Q: The target is glyoxylase, beta-lactamase superfamily II, from Treponema: MKNILTGPFQVNTWIIPLAENKVLVVDPAACSYIRDTLKIVSYLTEASLEPAGFLLTHGHFDHITGTAVVKERWQNVKLVCHEDDCFMIGKNAASAQAAELSMMGLSGLGAALEGLPDADVCVKGGETLDSVLGGNMFSAAVNKALSQWKIIHTPGHSPGSVCYYNAAEKLLVSGDTVFYHSYGRTDLPGGSDAQIVKSLSMLAKTLPPDTLVYPGHDYFGFALGDNF

The starting binder is a nanobody, numbered sequentially rather than by an antibody scheme: QVQLVESGGGLVQAGGSLRLSCGASGTTFGIKKMGWYRQASGKQRELVASITKEGIINYADSVKGRFTISRDNAKNTVYLQMNSLKPEDTAVYYCKAEQNLGYRVPIYWGQGTQVTVSS

Predicted structure:
């Protein structure tokens, strides 16, 4: 799993190896605002890697700003978002997130949210990635690798926050739900303290404590158990 | 950083009372919630009680009516008054604090204080 820091808030864009030269790209945030627009495209191209899917952990502005450039380069690769966050991304992202940007003193980022693509798939949680992305366009090995990843709905930071979980490798891509000794703020529009508590409790009760966590920001690769 | 120090644990007979205290020090601005958790030998850590800066309180069902949580915002201190103690209340009691800091809510734990309730 490769970390690429992208966008104005230095999101952990995750490059997840599948099989062959296929990868998943999580939270592509590279954008013109910080002059890193081509950072993800250049990395994949120079490494001879091809995306099999673009995955959003949630729809907040700082995780989505690179979706247009990666979709333009790989037009047939699906962009995935949870249905409860699909309203805040895509062609309406700038208007949908204007109040949140204003609350944070970041109205200048509004231009970076113009012209973004809608999600190709709005998921509910519980799906495996082969059911969302897979098919006969991929080899059996790539489809098997996709089937090891499950979408877990973990609302609280945003209503459509998800984690991507691989049980075979004990990996959790947590977005902004789980951080090292912390969790994502819940006071932005659509956030909920009650939901984040339920989501964190569910993860702690249902996932192995030696599961390694890969968040949307900052320190990563820590064990889920004893983190809280 | 926030540092938490618990005190007030000890040995008490069933039916007795103890008062736990937890003082927060360091950069204590933005502390939104404080609380008490306990861990009995061989068991998982569980919530006992929590209180927000605004005074919103939650109790575990097993302690309702016997335990009272309170908070002194000026001293950054949380208290747990434990009455009618039972042997089942025997555990290490941990203080927890949650702080609003940027885009996340860091969590801090104290080192714990032992409470032992004898029959």
């Amino acid at each position: 799993m490769k970390n690429i820091l992208t966008g104005p808030f230095q999101v952990n864009t995750w490059i997840i190896p599948l099989a062959e030269n296929k990868v998943l790209v999580v939270d592509p945030a590279a954008c013109s605002y910080i002059r890193d627009t081509l950072k993800i495209v250049s990395y994949l191209t120079e490494a001879s890697l091809e995306p099999a899917g673009f995955l959003l952990t949630h729809g907040h502005f700082d995780h989505i700003t690179g979706t247009a450039v990666v979709k333009e380069r790989w037009q047939n690769v699906k962009l995935v978002c949870h249905e409860d966050d699909c309203f805040m991304i895509g062609k309406n992202a700038a208007s949908a997130q204007a109040a949140e940007l204003s609350m944070m003193g970041l109205s200048g980022l509004g231009a970076a949210l113009e012209g973004l693509p809608d999600a190709d798939v709005c998921v509910k949680g519980g799906e495996t990635l082969d059911s969302v992305l897979g098919g006969n366009m991929f080899s059996a090995a790539v489809n098997k690798a996709l089937s090891q990843w499950k979408i877990i709905h973990t609302p609280g930071h945003s209503p459509g926050s998800v984690c991507y979980y691989n049980a075979a490798e004990k990996l959790l891509v947590s977005g902004d739900t789980v951080f090292y000794h912390s969790y994502g703020r819940t006071d932005l529009p659509g956030g909920s303290d009650a939901q984040i508590v339920k989501s964190l409790s569910m993860l702690a009760k249902t996932l192995p404590p030696d599961t390694l966590v890969y968040p949307g920001h900052d320190y990563f690769g820590f064990a889920l158990g004893d983190n809280f | 950083q926030v540092q938490l120090v618990e005190s007030g644990g000890g040995l008490v007979q069933a039916g007795g009372s103890l008062r736990l205290s937890c003082g927060a020090s360091g950069t204590t601005f933005g502390i939104k919630k404080m609380g008490w958790y306990r861990q009995a030998s061989g068991k998982q850590r569980e919530l006992v009680a929590s209180i927000t800066k605004e005074g919103i309180i939650n109790y575990a069902d097993s302690v309702k009516g016997r335990f009272t949580i309170s908070r002194d915002n000026a001293k950054n201190t949380v208290y747990l008054q434990m009455n009618s103690l039972k042997p089942e209340d025997t555990a290490v009691y941990y203080c927890k604090a949650e702080q609003n800091l940027g885009y996340r809510v860091p969590i801090y734990w104290g080192q714990g204080t032992q409470v032992t309730v004898s029959s």

A: All structures and effects on binding here are computed by a model, not measured.

Q: What happens in the binder's CDR3 loop with aspartate in place of Arg104 and serine in place of Ile107?

A: Predicted binding is greatly reduced, and no reliable pose emerges. Arg104 originally forms a salt bridge with target Asp218, while Ile107 rests against target Ser182, Tyr183 and Phe228. Charge repulsion and lost hydrophobic contact are both plausible causes.

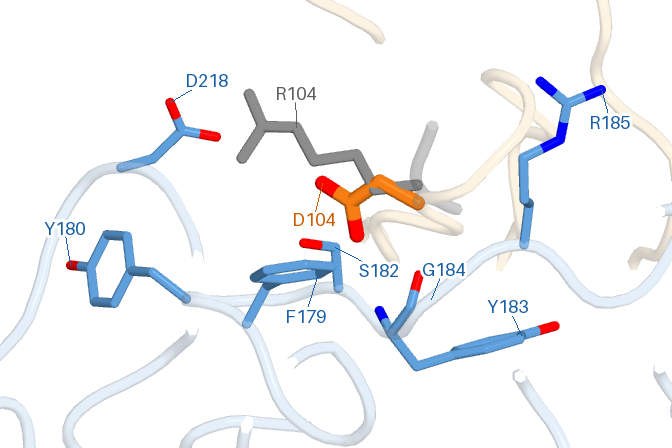
Aspartate in place of Arg104, overlaid on the earlier pose, with the old side chain gray, the new one orange and target residues, including Phe179 and Asp218, blue. The close-ups each come from a single predicted structure, whose polar contacts are dashed; some don't hold up in repeat predictions, and the text doesn't count them.

Q: What about methionine in place of Glu98 and glycine in place of Pro106, also in CDR3?

A: The modelled interface deteriorates. Methionine still touches target Tyr183 but lacks glutamate's hydrogen bond, and glycine gives up proline's contact with target Ser182. Binder Ile107 also loses its backbone bond to target His181, and new contacts elsewhere apparently fail to compensate.

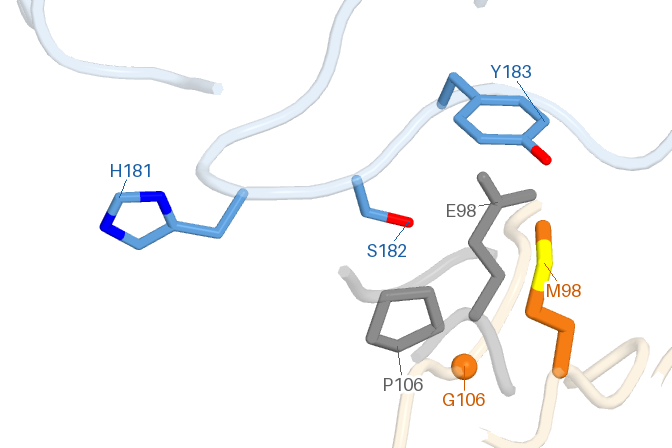
Methionine in place of Glu98 and glycine in place of Pro106, with target His181, Ser182 and Tyr183.

Q: And tyrosine in place of Gly102, leucine in place of Tyr103 and tyrosine in place of Arg104?

A: This trial is predicted to be very damaging, leaving the binder's placement uncertain. Binder Tyr103 and Arg104 both contact target Phe179 and make polar bonds to Asp218, so replacing them together may remove an anchor.

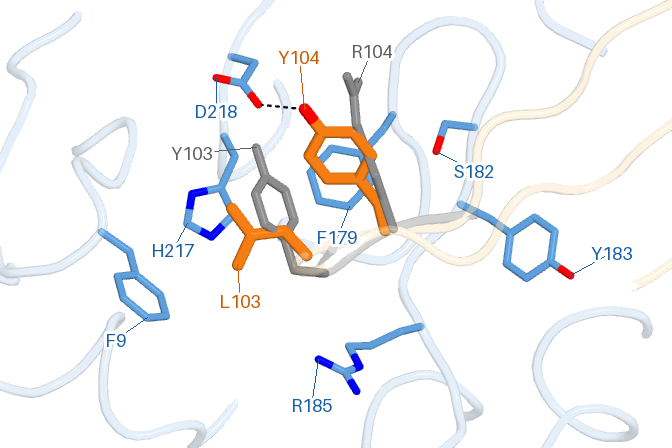
Tyrosine in place of Arg104 and leucine in place of Tyr103, with target Phe179, His217 and Asp218.

Q: How does lysine in place of Arg104 fare alone?

A: Predicted binding is improved, making this the running best. Lysine preserves the salt bridge to target Asp218 and the contact with Phe179, and also reaches Ser182. Its slimmer, still positive tip may fit more easily.

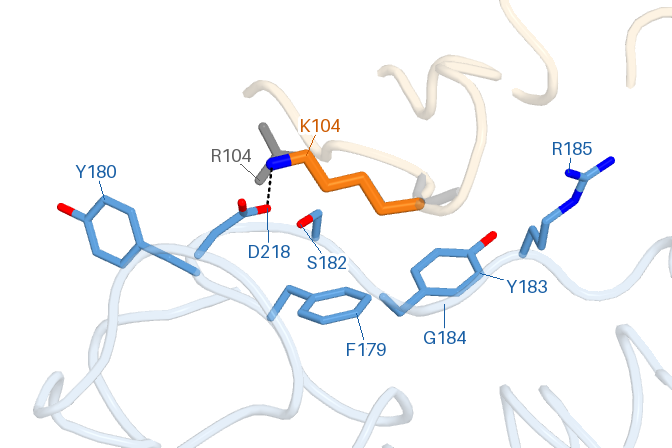
Lysine in place of Arg104, with target Phe179, Ser182 and Asp218.

Q: What follows from glutamate in place of Phe29, in CDR1, and leucine in place of Asn100, in CDR3?

A: The pair is expected to enhance affinity, and both are carried forward. Asparagine has no lasting target contact, whereas leucine lies against target Arg185, whose long side chain offers nonpolar surface despite its charge. Neither residue at binder position 29 steadily touches the target, so contacts cannot explain any contribution there.

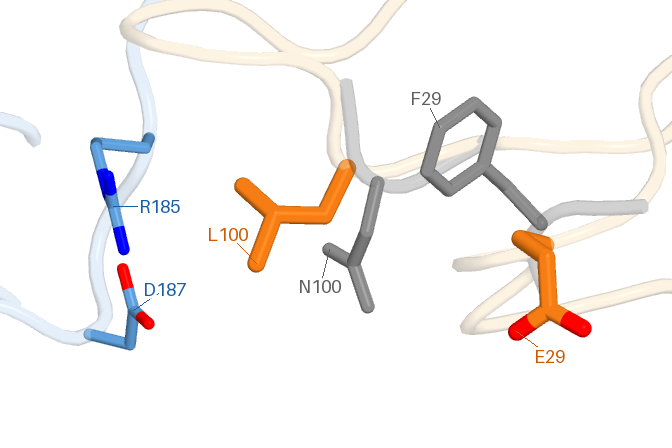
Leucine in place of Asn100 and glutamate in place of Phe29, with target Arg185 and Asp187.

Q: What of tryptophan in place of Leu100, glutamate in place of Gly102 and phenylalanine in place of Val105?

A: The modelled interface deteriorates sharply, with no dependable arrangement of the chains. All three existing residues meet target Arg185, glycine through a backbone hydrogen bond, and Val105 also pairs backbones with target Tyr183. Larger side chains may crowd this patch.

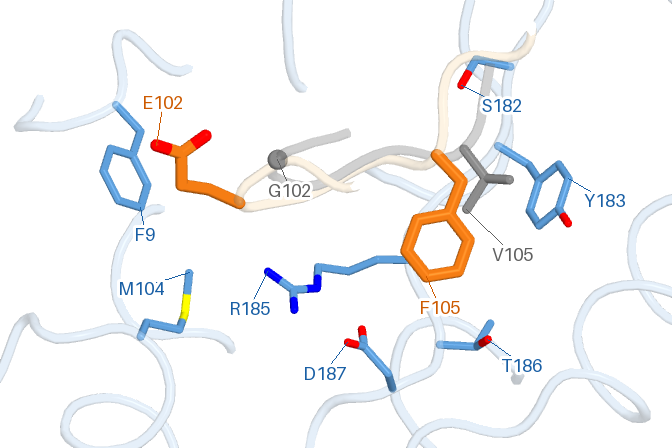
Phenylalanine in place of Val105 and glutamate in place of Gly102, with target Tyr183 and Arg185.

Q: Suppose the binder has alanine in place of Tyr103, alanine in place of Lys104 and glutamine in place of Pro106?

A: That is predicted to be very harmful. Both alanines still touch target Phe179, but the bonds to Asp218 and the packing against His217 disappear. Glutamine only grazes target Ser182, and binder Ile107 loses its hold on target His181 and Phe228, suggesting the disturbance spreads along the loop.

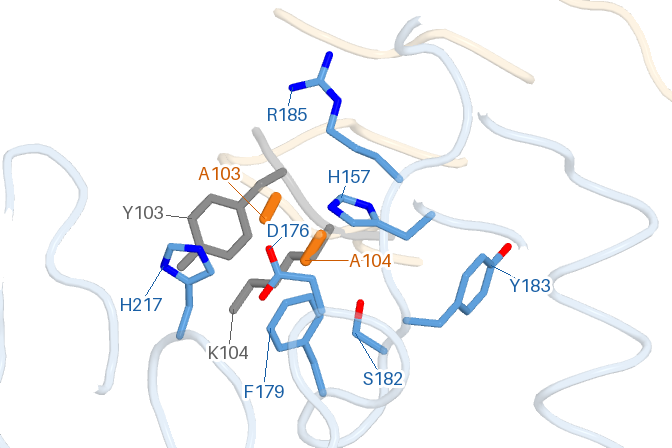
Alanine in place of both Tyr103 and Lys104, with target Phe179, Arg185 and His217.

Q: What does lysine in place of Glu98 do?

A: This single edit is expected to reduce affinity greatly. Lysine still hydrogen-bonds to target Tyr183 but no longer packs against it, and binder Lys32, in CDR1, loses its salt bridge to target Asp193. Reversing the charge may upset this polar network.

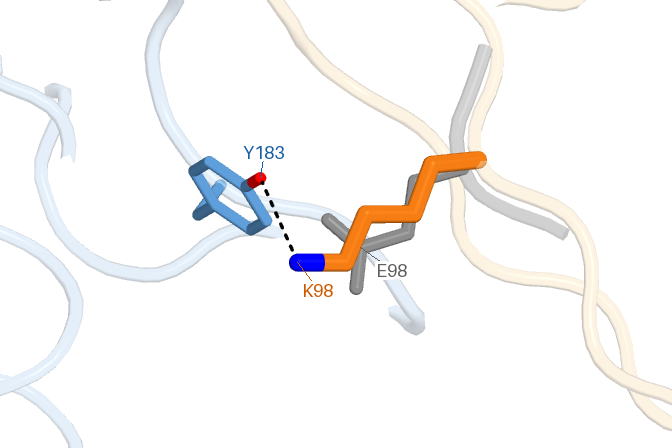
Lysine in place of Glu98, with target Tyr183.

Q: How about arginine in place of Lys33, in CDR1, with valine in place of Leu101 and phenylalanine in place of Tyr103?

A: Together they are predicted to be advantageous, and all join the running best. Unlike the lysine, Arg33 engages the target, hydrogen-bonding to Tyr183 and forming a salt bridge with Asp193. Binder Lys32 gains a hydrogen bond to target Thr186. Phenylalanine gives up the bond to target Asp218 but keeps its ring against Phe179 and His217, while position 101 still makes no stable contact. Arginine's new bonds may help, though no edit is isolated.

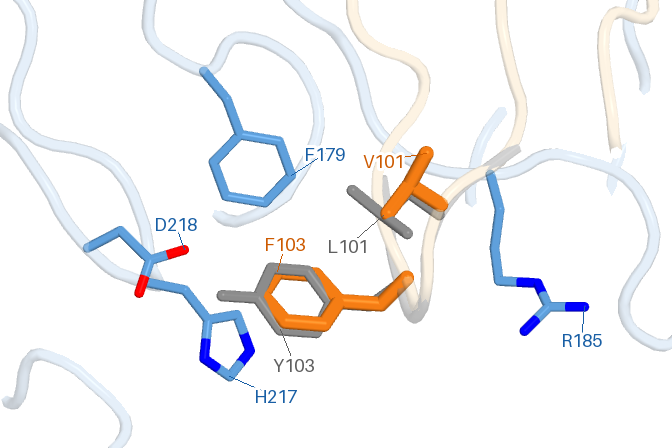
Phenylalanine in place of Tyr103 and valine in place of Leu101, with target Phe179, His217 and Asp218.

Q: And aspartate in place of Leu100, serine in place of Gly102 and serine in place of Phe103?

A: Predicted binding is much reduced. Binder positions 100 and 102 let go of target Arg185, even though aspartate offers the opposite charge. Ser103 merely brushes that arginine, and the ring's packing against target Phe179 and His217 is gone. Small polar side chains seem unable to cover this surface.

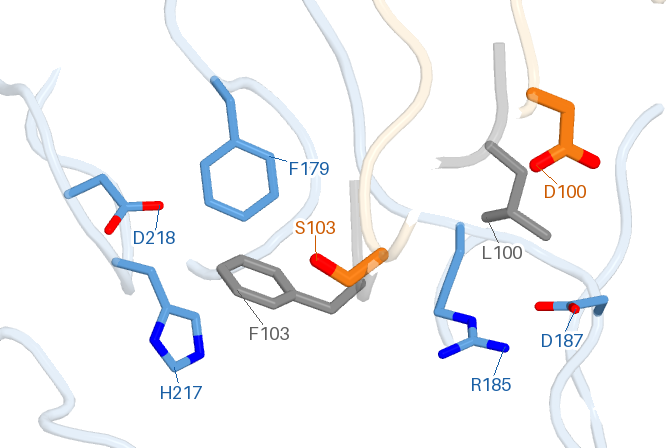
Serine in place of Phe103 and aspartate in place of Leu100, with target Phe179, Arg185 and His217.

Q: What comes of tryptophan in place of Glu98 and tyrosine in place of Val105?

A: The pair is predicted to be highly damaging and yields no trustworthy pose. Glutamate and valine both sit against target Tyr183, where there may be too little room for large rings.

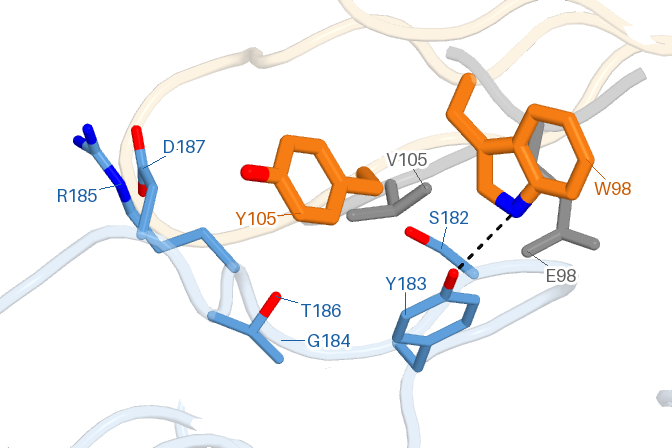
Tyrosine in place of Val105 and tryptophan in place of Glu98, with target Tyr183 and Arg185.

Q: What about isoleucine in place of Leu100 and histidine in place of Phe103?

A: These edits are expected to reduce affinity. Isoleucine maintains contact with target Arg185. Histidine retains the backbone bond to that residue and the packing against target His217, but loses Phe179, perhaps because its ring is smaller and more polar. Binder framework residue Trp109 also parts from target Phe228.

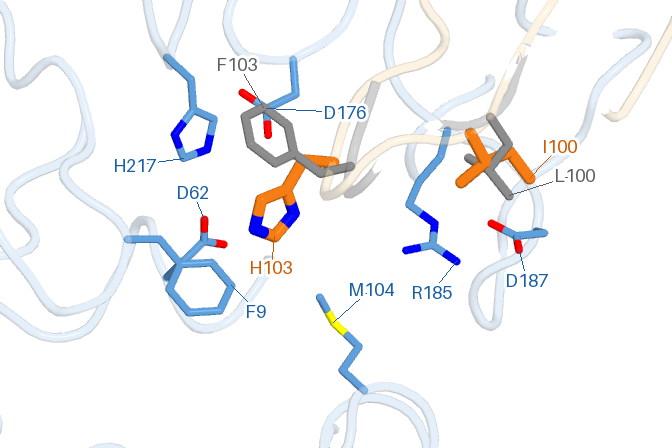
Histidine in place of Phe103 and isoleucine in place of Leu100, with target Arg185 and His217.

Q: How does tryptophan in place of Glu98 fare with asparagine in place of Leu100?

A: The modelled interface deteriorates severely, and the binder cannot be placed with confidence. Glutamate's bond to target Tyr183 and leucine's contact with Arg185 are presumably at stake. Tryptophan at position 98 is again suspect, but it never appears alone.

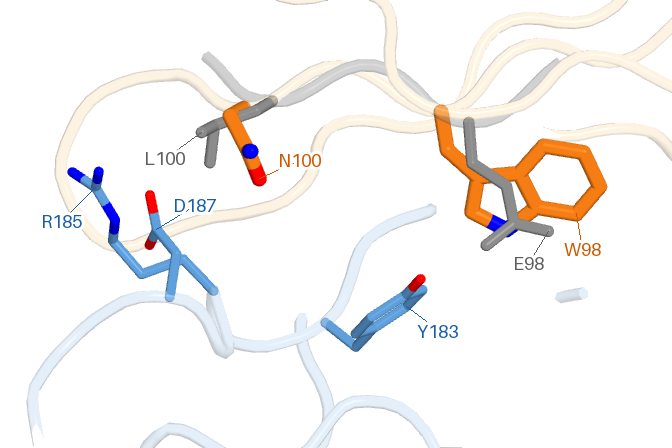
Asparagine in place of Leu100 and tryptophan in place of Glu98, with target Tyr183, Arg185 and Asp187.

Q: And asparagine in place of Arg33 with isoleucine in place of Lys104?

A: This trial is predicted to be strongly harmful, with no convincing bound structure. Neutral side chains cannot reproduce the salt bridges to target Asp193 and Asp218, which probably explains the loss.

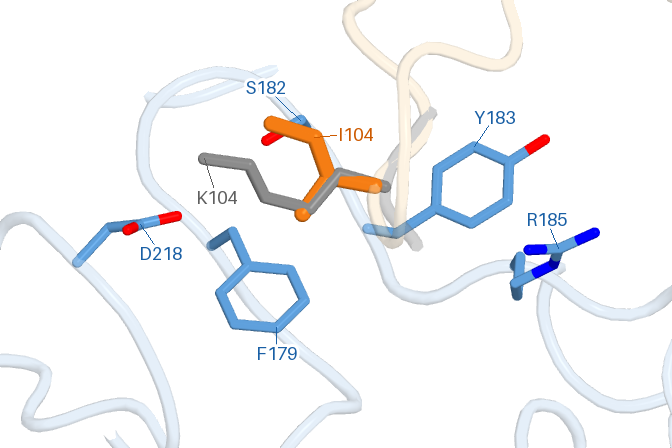
Isoleucine in place of Lys104, with target Phe179 and Asp218.

Q: Which design is best overall?

A: It has glutamate in place of Phe29, arginine in place of Lys33, leucine in place of Asn100, valine in place of Leu101, phenylalanine in place of Tyr103 and lysine in place of Arg104. Predicted binding is greatly improved over the start, with moderate confidence in the modelled interface.

Its sequence is: QVQLVESGGGLVQAGGSLRLSCGASGTTEGIKRMGWYRQASGKQRELVASITKEGIINYADSVKGRFTISRDNAKNTVYLQMNSLKPEDTAVYYCKAEQLVGFKVPIYWGQGTQVTVSS

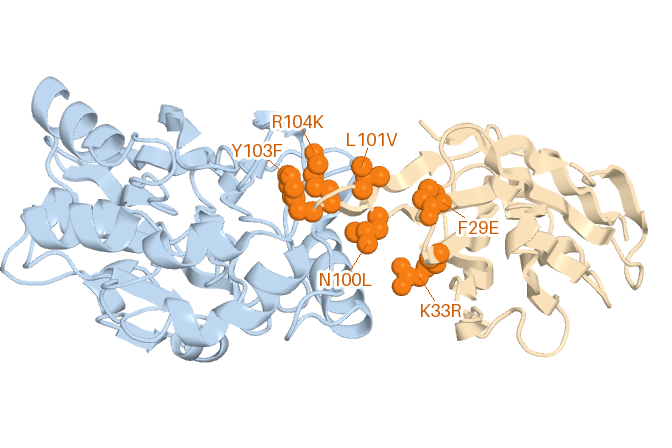
The whole complex, with the target pale blue, the binder pale orange and side chains that differ from the start as orange spheres.

Q: What does this target want from a binder?

A: The predictions favor a CDR3 whose backbone at positions 103, 105 and 107 pairs with target Arg185, Tyr183 and His181. Along it, they favor a hydrophobic aromatic ring at 103 against target Phe179 and His217, aliphatic side chains at 100 and 105 against target Arg185, and binder Ile107 and Trp109 against target Phe228, with Gly102 and Pro106 retained.

They also favor positive charges at binder positions 32 and 33 for target Asp193, lysine at 104 for target Asp218, and glutamate at 98 beside target Tyr183. They disfavor lysine at 98 and, judging only from combined edits, removing those positive charges, shrinking position 103, or putting bulky rings at 98, 100, 102 or 105.